Researcher: The target is YfkN, a trifunctional nucleotide phosphoesterase from Photobacterium damselae. The site is mostly loops, beside a helix and a little strand, and the binder is a nanobody.

The target sequence is: MGLDGMALGNHEFDLSNKKLNQFINSVNFPILAANVDVSQDLDLKDQKNLHPFRVFAFDGNKKTVVTDLNHLPKDKNLVAVFGLALDDMPNIAPHTGKVKFDNMVKSAQATVDYLQSKGVDNIIALTHIGNSVDLNLASKVNGIDLIVGGH

The starting nanobody is: QVQLQESGGGLVQPGGSLRLSCAASGFTGSGYNMGWFRQAPGKEREFVAASISYLGRTNYADSVKGRFTISTDNAKNTVYLQMNSLNSGDTAVYYCAATDNPDYPLRSREDFAYWGQGTQVTVSS

The predicted pose of the binder on its target:
């Protein structure tokens, strides 16, 4: 698939936030988490490979990251990908530290609205959770074109 | 193009307060992610505060947490920095910064695409 990114699941919090930080540094794809606020966690607050979303522009056989939503490239297919973690994560995973998990529906809708206001209308949500959560998200959030989930 | 204009700087006594404003123009759509940095003479520009306004999040440098408050008015594309309990260590040029594609954690200069010209804050004893 030409879309690179990974959402955070509960197993990413099995060990420690220091170990999670090392994992995020080790991968060659973005970790996407629109509803995850790491700013208060000493191990994750400076993490550079954790993003609410990424916007990709496809130009034939080339994929590039769009970093200026104020000047979208013309003549290219634009796709935004955002990630979500379970907002109940502190109750189901052993080591969340001071990471905050915002409401999934509210964060998703805010992210979709923001991207659409910038002119990006092809929007994919990545989740790392079961079908019932994905179906609930699909029923309550307007503007997601595809949800890519998993167990 | 995007322009950022700071205001509200000035001279203040220790323990005093100031409110900085930064008006943004030239944005597409609603709301940018905005922040404040500062640079004292002879020092590197350092992070002060940031707001991811569409998600309702704020982030502060440890040295200002509890004393400074960042806030936004998305209708005006304006960010504010309320600075309370000022001390001499807060003397610096304060810069407004913005981005429409934030990389976490929004604490580094390279996380922001647009910059203002700066406003001087001087805390005199």
């Amino acid at each position: 698939m030409g879309l690179d990114g990974m959402a955070l699941g509960n197993h990413e919090f099995d060990l420690s936030n220091k170990k999670l930080n090392q994992f995020i540094n080790s991968v060659n794809f973005p970790i996407l988490a629109a509803n995850v606020d790491v700013s208060q966690d000493l191990d994750l607050k400076d993490q550079k490979n954790l993003h609410p979303f990424r916007v990709f522009a496809f130009d034939g056989n080339k994929k590039t990251v769009v970093t200026d939503l104020n000047h979208l490239p013309k003549d290219k297919n634009l796709v935004a990908v955002f990630g979500l973690a379970l907002d109940d994560m502190p109750n189901i995973a052993p080591h969340t530290g001071k990471v905050k998990f915002d409401n999934m529906v509210k964060s998703a809708q805010a992210t979709v609205d923001y991207l659409q206001s910038k002119g990006v209308d092809n929007i994919i949500a990545l989740t790392h959770i079961g079908n019932s959560v994905d179906l609930n998200l699909a029923s309550k959030v307007n503007g997601i074109d595809l949800i890519v989930g998993g167990h | 193009q995007v322009q950022l204009q700071e205001s509200g700087g000035g001279l203040v006594q220790p323990g005093g307060s100031l409110r900085l404003s930064c008006a943004a123009s030239g944005f597409t759509g609603s709301g940018y992610n905005m922040g404040w940095f500062r640079q004292a003479p002879g020092k590197e520009r350092e992070f002060v505060a940031a707001s991811i306004s569409y998600l309702g999040r704020t982030n502060y440098a440890d040295s200002v947490k509890g004393r400074f408050t960042i806030s936004t008015d998305n209708a005006k594309n304006t960010v504010y920095l309320q600075m309370n309990s000022l001390n001499s260590g807060d003397t610096a040029v304060y810069y407004c910064a913005a981005t429409d594609n934030p990389d976490y954690p929004l604490r580094s200069r390279e996380d922001f695409a647009y910059w203002g010209q700066g406003t001087q804050v001087t805390v005199s004893s």

Modeller: Every structure and binding change here is a computational prediction, with no measurement behind it. Numbering runs sequentially along each chain, without an antibody scheme. Each mutant is built on, and compared with, the best design so far, the incumbent.

Researcher: Could T28G/Y114H cost the binder some of its grip?

Modeller: Yes, the predicted grip loosens, so the starting design stays. In CDR1, glycine keeps the backbone hydrogen bonds to target N70 and K118 but loses threonine's side-chain bond and packing with N70. In CDR3, the shorter histidine loses tyrosine's hydrogen bond to target D68. Either loss could matter.

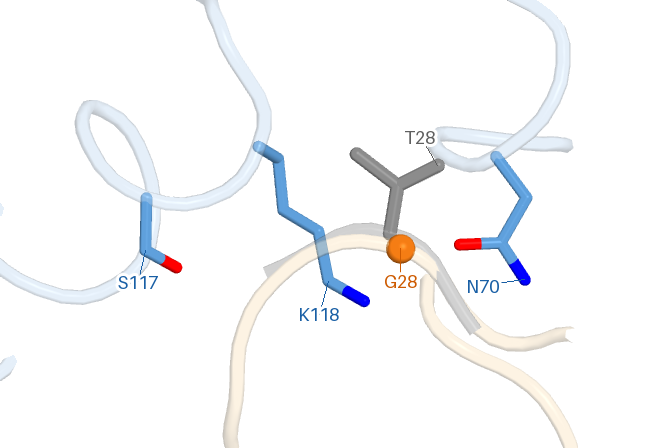
T28G beside target N70, S117 and K118, with the old side chain gray, the new one orange and target residues blue. In every panel, a dashed line is a polar contact in that particular model; the text counts only contacts that most of the models share.

Researcher: Is Y104D worth synthesizing for tighter binding?

Modeller: Probably not; predicted binding looks unchanged, and the incumbent stays. This CDR3 tyrosine hydrogen-bonds to the backbone of target V36 and L50 and lies against L50, H51 and P52. Aspartate holds no lasting contact, so the contacts don't explain the tie.

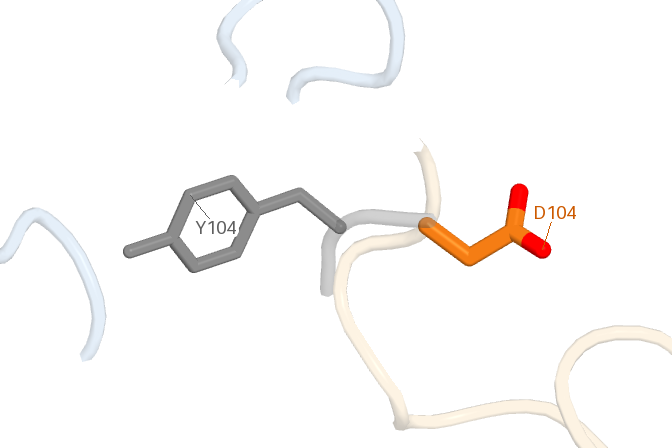
Y104D, with the old binder laid onto the new pose.

Researcher: Is F27S/Y54L/D100E an improvement or a regression?

Modeller: A predicted regression, so it is dropped. CDR1 serine loses a glancing contact with target N70, and CDR2 leucine trades target A110 and T111 for P52 and F53. In CDR3, the longer glutamate loses aspartate's hydrogen bonds to target L69, N70 and Y114 while staying near the like-charged D68. The pose shifts too, making blame hard to assign.

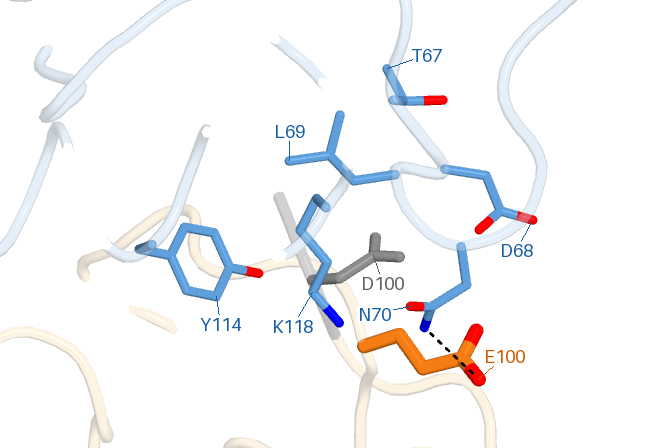
D100E among target D68, L69, N70 and Y114.

Researcher: Could L55F/R57G weaken the binder's hold?

Modeller: Yes, the predicted hold is far weaker, and no reliable pose emerges. In the incumbent, which stays, CDR2's R57 bonds to the backbone of target A34 and V36, rests on D37 and forms a salt bridge with D102. Glycine has no side chain for that work, though phenylalanine at binder position 55 might also crowd the interface.

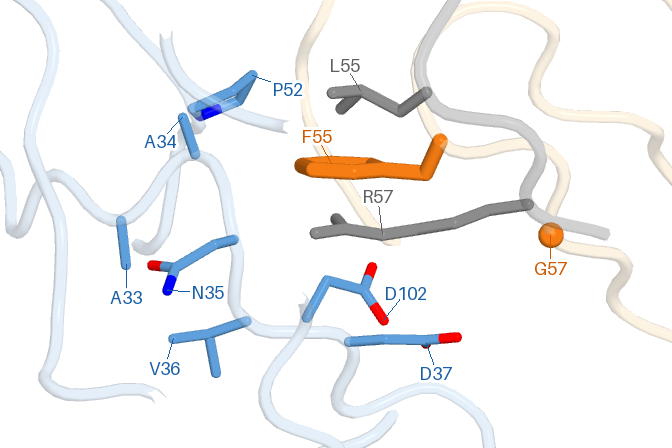
L55F/R57G with target A34, V36, D37, P52 and D102.

Researcher: Is Y54F worth making if I want tighter binding?

Modeller: Yes, likely worth it: predicted binding improves, and it becomes the incumbent. The CDR2 ring stays against target T111 and Y114 and exchanges A110 for F53, while binder D103 gains a salt bridge to target R54. This largely nonpolar patch plausibly prefers a ring without a hydroxyl.

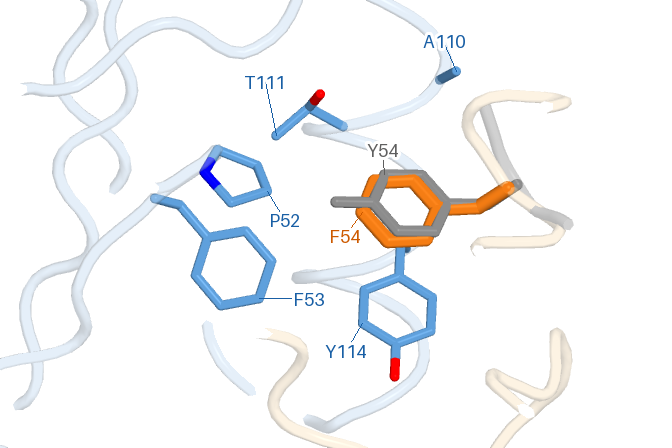
Y54F with target P52, F53, A110, T111 and Y114.

Researcher: Does F27W/Y104H/R107K improve on that or regress?

Modeller: It is a predicted improvement, and all three changes carry forward. In CDR3, histidine keeps target L50, leaves V36, H51 and P52, and meets V38 and K45, bonding to the latter's backbone. Lysine preserves the salt bridge to target D46, and CDR1 tryptophan only grazes N70 and K118, as phenylalanine does. Binder D100 gains a salt bridge to target K118. No single change can take the credit.

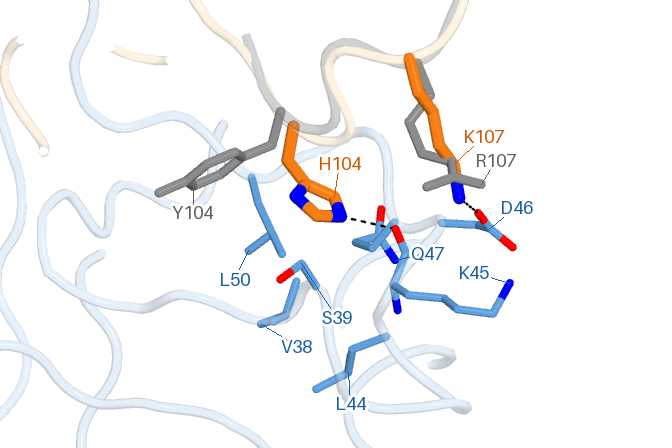
Y104H/R107K with target V38, K45, D46 and L50.

Researcher: Could T28A/Y114A loosen the grip?

Modeller: Yes, the modelled grip loosens, and neither change is kept. Alanine at binder position 28 retains the contacts with target N70 and K118, but removing binder Y114 costs hydrogen bonds to target D68 and N70. That makes the tyrosine the likelier cause, without isolating it.

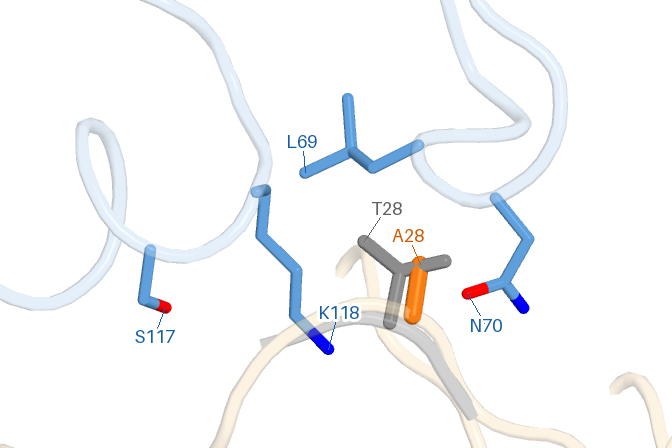
T28A beside target L69, N70, S117 and K118.

Researcher: Would N33V/R57K/D100L be worth synthesizing?

Modeller: No, it is predicted to bind far worse and has no dependable pose. Valine cannot make CDR1 N33's hydrogen bond to target Y114, and leucine cannot replace binder D100's salt bridge to target K118. Lysine keeps binder R57's charge but lacks its spread of hydrogen-bond donors. Any of these may contribute, and the incumbent stands.

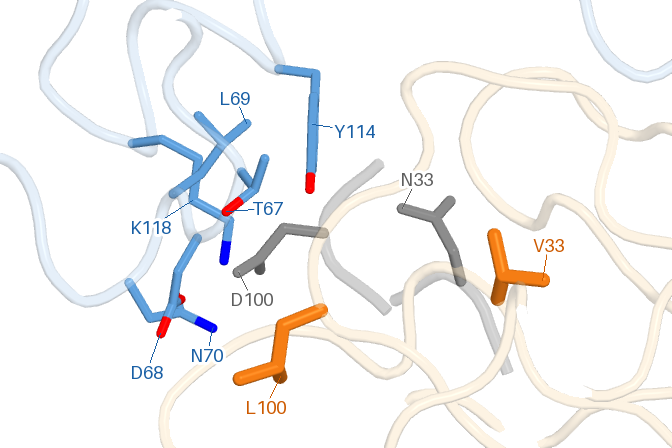
D100L/N33V with target D68, N70, Y114 and K118.

Researcher: Is S30T/L55Y/Y114L a step forward or back?

Modeller: A large step back in predicted binding, so it is discarded. Its placement is too uncertain to read new contacts. In the incumbent, CDR1's S30 bonds through its backbone to target S117, L55 rests on target P52, and binder Y114 bonds to target D68 and N70. Extra bulk at 55 or the lost hydroxyl at 114 could be responsible.

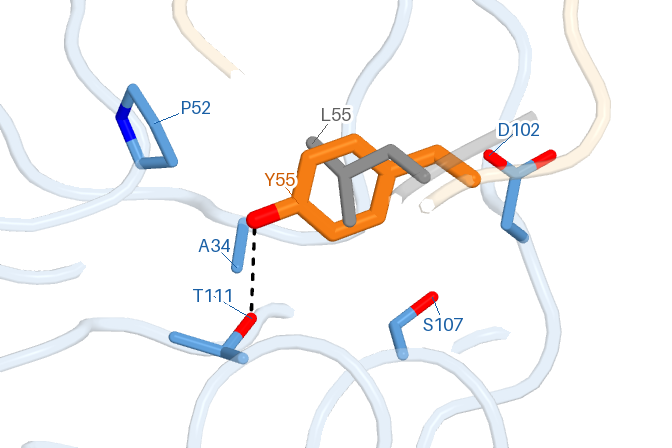
L55Y near target A34, P52, S107 and T111.

Researcher: Might N33D/D100E/K107N cost some grip?

Modeller: Yes, the predicted grip loosens sharply, and the incumbent stays. Binder position 33 loses its bond to target Y114, and E100 keeps target N70 and Y114 but loses L69 and K118. N107 replaces the salt bridge to target D46 with hydrogen bonds to D46 and K48. Losing those two charge pairs may hurt, although binder D111 gains one with target K48.

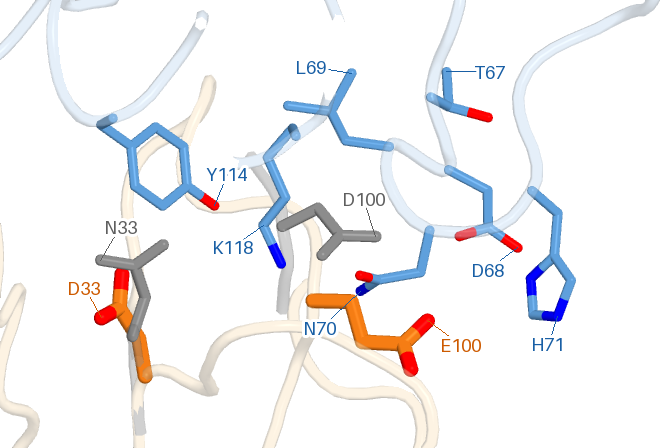
D100E/N33D with target L69, N70, Y114 and K118.

Researcher: Should I synthesize W27E/L55I for tighter binding?

Modeller: No, expect far weaker binding and keep the incumbent. Glutamate loses tryptophan's light contact with target N70 and K118, while isoleucine leaves target P52 and only brushes A34. Binder T28 and N33 also lose hydrogen bonds, suggesting that residues with modest contacts can help position their neighbours.

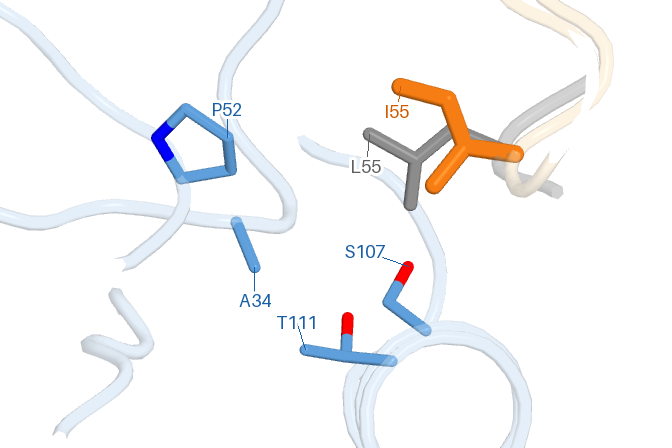
L55I near target A34, P52, S107 and T111.

Researcher: Is L55P/T99N/H104D an improvement or a regression?

Modeller: A large predicted regression, with a shifted pose, so nothing carries forward. Proline only skims target A34 and P52, and CDR3's position 99 loses its faint contact with target Y114. Aspartate gives up histidine's hold on target V38, K45 and L50. Proline might also distort CDR2, but the effects can't be separated.

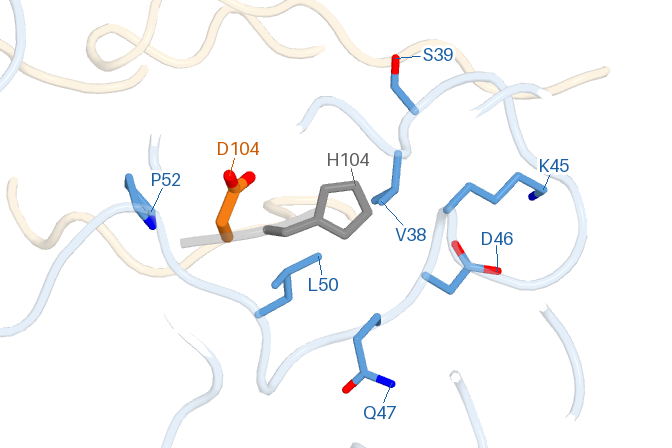
H104D with target V38, K45, L50 and P52.

Researcher: Could S30Y/G31F weaken the hold?

Modeller: Yes, the computed hold weakens greatly, and the mutant is dropped. Tyrosine trades serine's backbone bond to target S117 for one to K118 and leans on target Y114. Phenylalanine, like the glycine it replaces, hardly reaches the target. Binder Y32 gains contacts while N33 and D100 lose hydrogen bonds, so bulk in CDR1 may disrupt that polar network.

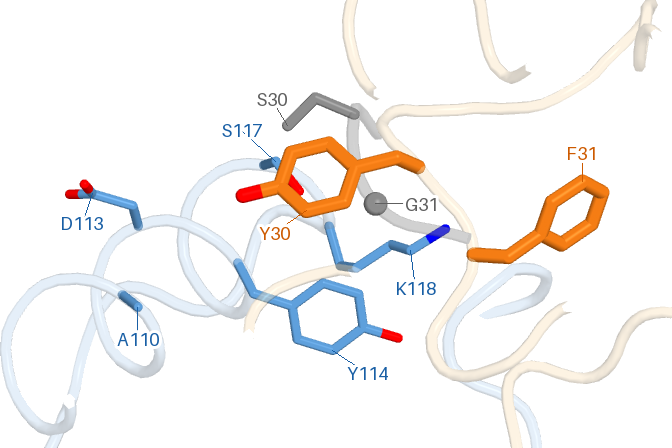
S30Y/G31F beside target Y114, S117 and K118.

Researcher: Is S30L/D100N/P102M worth making?

Modeller: No, predicted binding is far worse, and the incumbent remains. Leucine rests on target S117 without serine's backbone bond, and CDR3 methionine extends proline's contact with target F53 to P52 and Y114. Asparagine removes the repulsion with target D68 and bonds to it, but abandons L69, N70, Y114 and K118. Aspartate's network may be worth more than that relief.

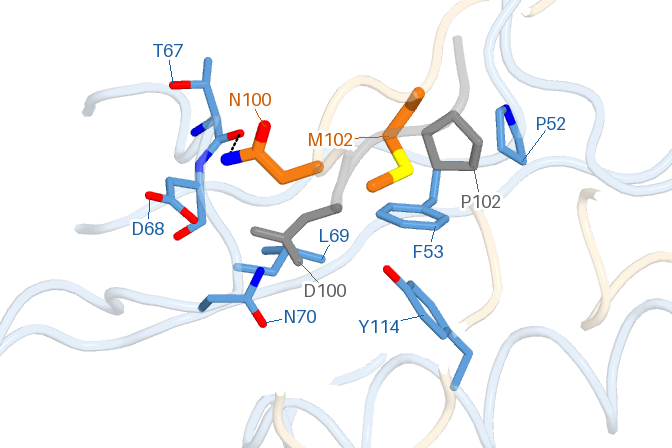
D100N/P102M with target P52, F53, D68 and Y114.

Researcher: Does H104S alone improve on the incumbent or regress?

Modeller: It regresses in the prediction and is set aside. Serine keeps none of histidine's steady contacts with target V38, K45 and L50, and hydrogen bonds from binder N33 and D100 are lost or rearranged. In this background, the small side chain seems to leave CDR3 less well seated.

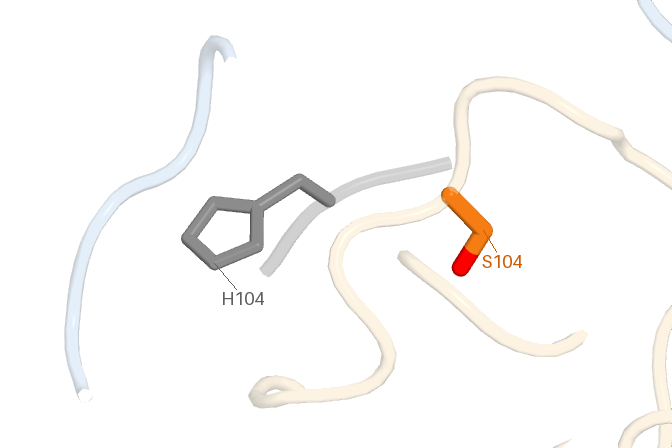
H104S, with the old binder laid onto the new pose.

Researcher: Could W27Y/N101Q cost any grip?

Modeller: No, the predicted grip stays about as before, and so does the incumbent. Tyrosine grazes target N70 and K118 just as tryptophan does. In CDR3, the longer glutamine bonds to the backbone of target V66 instead of T67 and lies against F53, T67 and L69. Both changes conserve the chemistry, which may explain the tolerance.

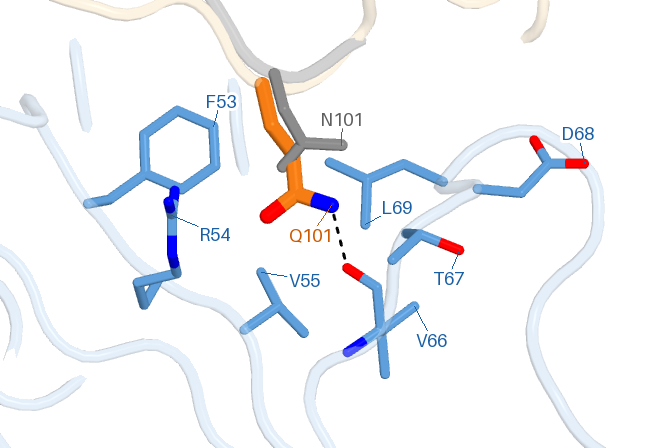
N101Q with target F53, V66, T67 and L69.

Researcher: Is D103S/H104S worth synthesizing for tighter binding?

Modeller: Yes, likely worth it: predicted binding improves, making it the incumbent. In CDR3, S103 gives up aspartate's hydrogen bond and packing with target H51, while S104 keeps only the backbone bond to target L50. Binder F54 gains target P52, and binder P105 gains target V38. Since H104S alone does worse, D103S makes the difference in this pairing, perhaps by letting the loop settle differently.

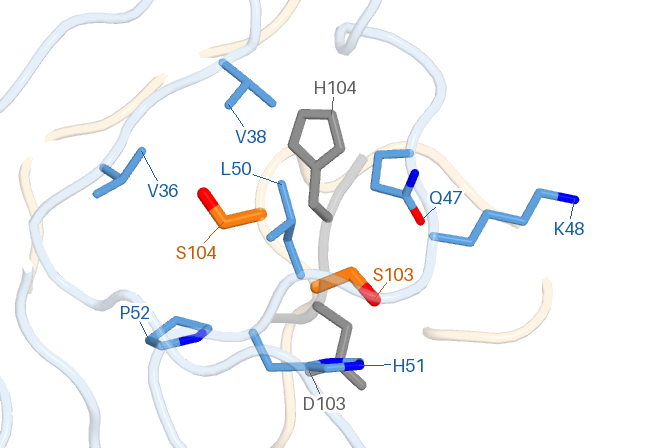
D103S/H104S with target V38, K48, L50 and H51.

Researcher: Is T99W/N101T a gain or a loss for binding?

Modeller: A large predicted loss, so the incumbent stays. Tryptophan swaps a faint contact with target Y114 for one with T67. Threonine at 101 meets target F53 but loses the bond to T67's backbone and the packing on L69, and binder F54 leaves target P52. Added bulk or the lost bond may unsettle CDR3.

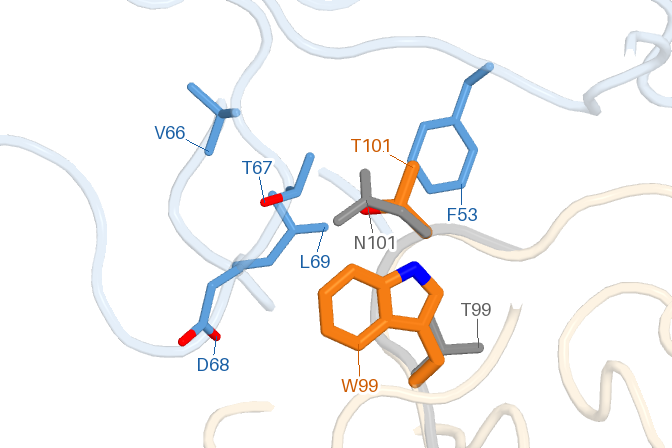
T99W/N101T with target F53, T67 and L69.

Researcher: Which design comes out best overall?

Modeller: The one carrying F27W/Y54F/D103S/Y104S/R107K, which is predicted to bind far better than the start, with a confidently modelled interface.

Its sequence is: QVQLQESGGGLVQPGGSLRLSCAASGWTGSGYNMGWFRQAPGKEREFVAASISFLGRTNYADSVKGRFTISTDNAKNTVYLQMNSLNSGDTAVYYCAATDNPSSPLKSREDFAYWGQGTQVTVSS

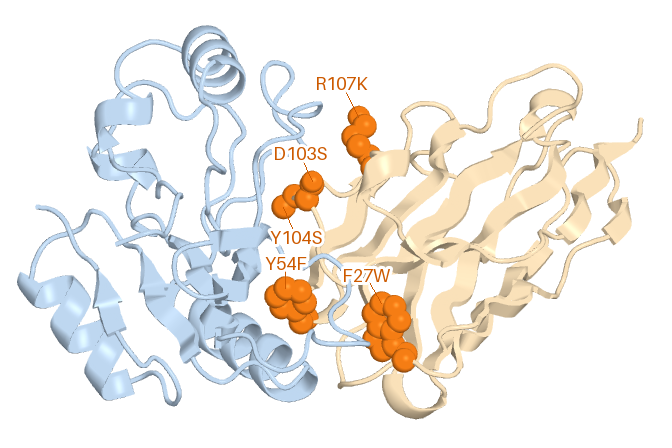
The whole final complex, with the target pale blue, the binder pale orange and side chains that differ from the start as orange spheres.

Researcher: What does this target want from a binder?

Modeller: The predictions favor a nonpolar centre surrounded by polar anchors. At the centre, binder position 54 does best as phenylalanine, covering target P52, F53, A110, T111 and Y114, with binder L55 and P102 alongside.

Around it, they favor arginine at binder 57 for target D102 and the nearby backbone, aspartate at 100 for target L69, N70 and K118, and a positive charge at 107 for target D46. Binder T28, N33 and Y114 supply hydrogen bonds, while an aromatic at 27 and an amide at 101 allow some variation. Serine at 104 is favored when paired with serine at 103.

They argue against bulk at binder 30, 31 and 99, and against replacing L55, R57 or D100, even conservatively. Those warnings come from combined changes, so each is tentative for any single position.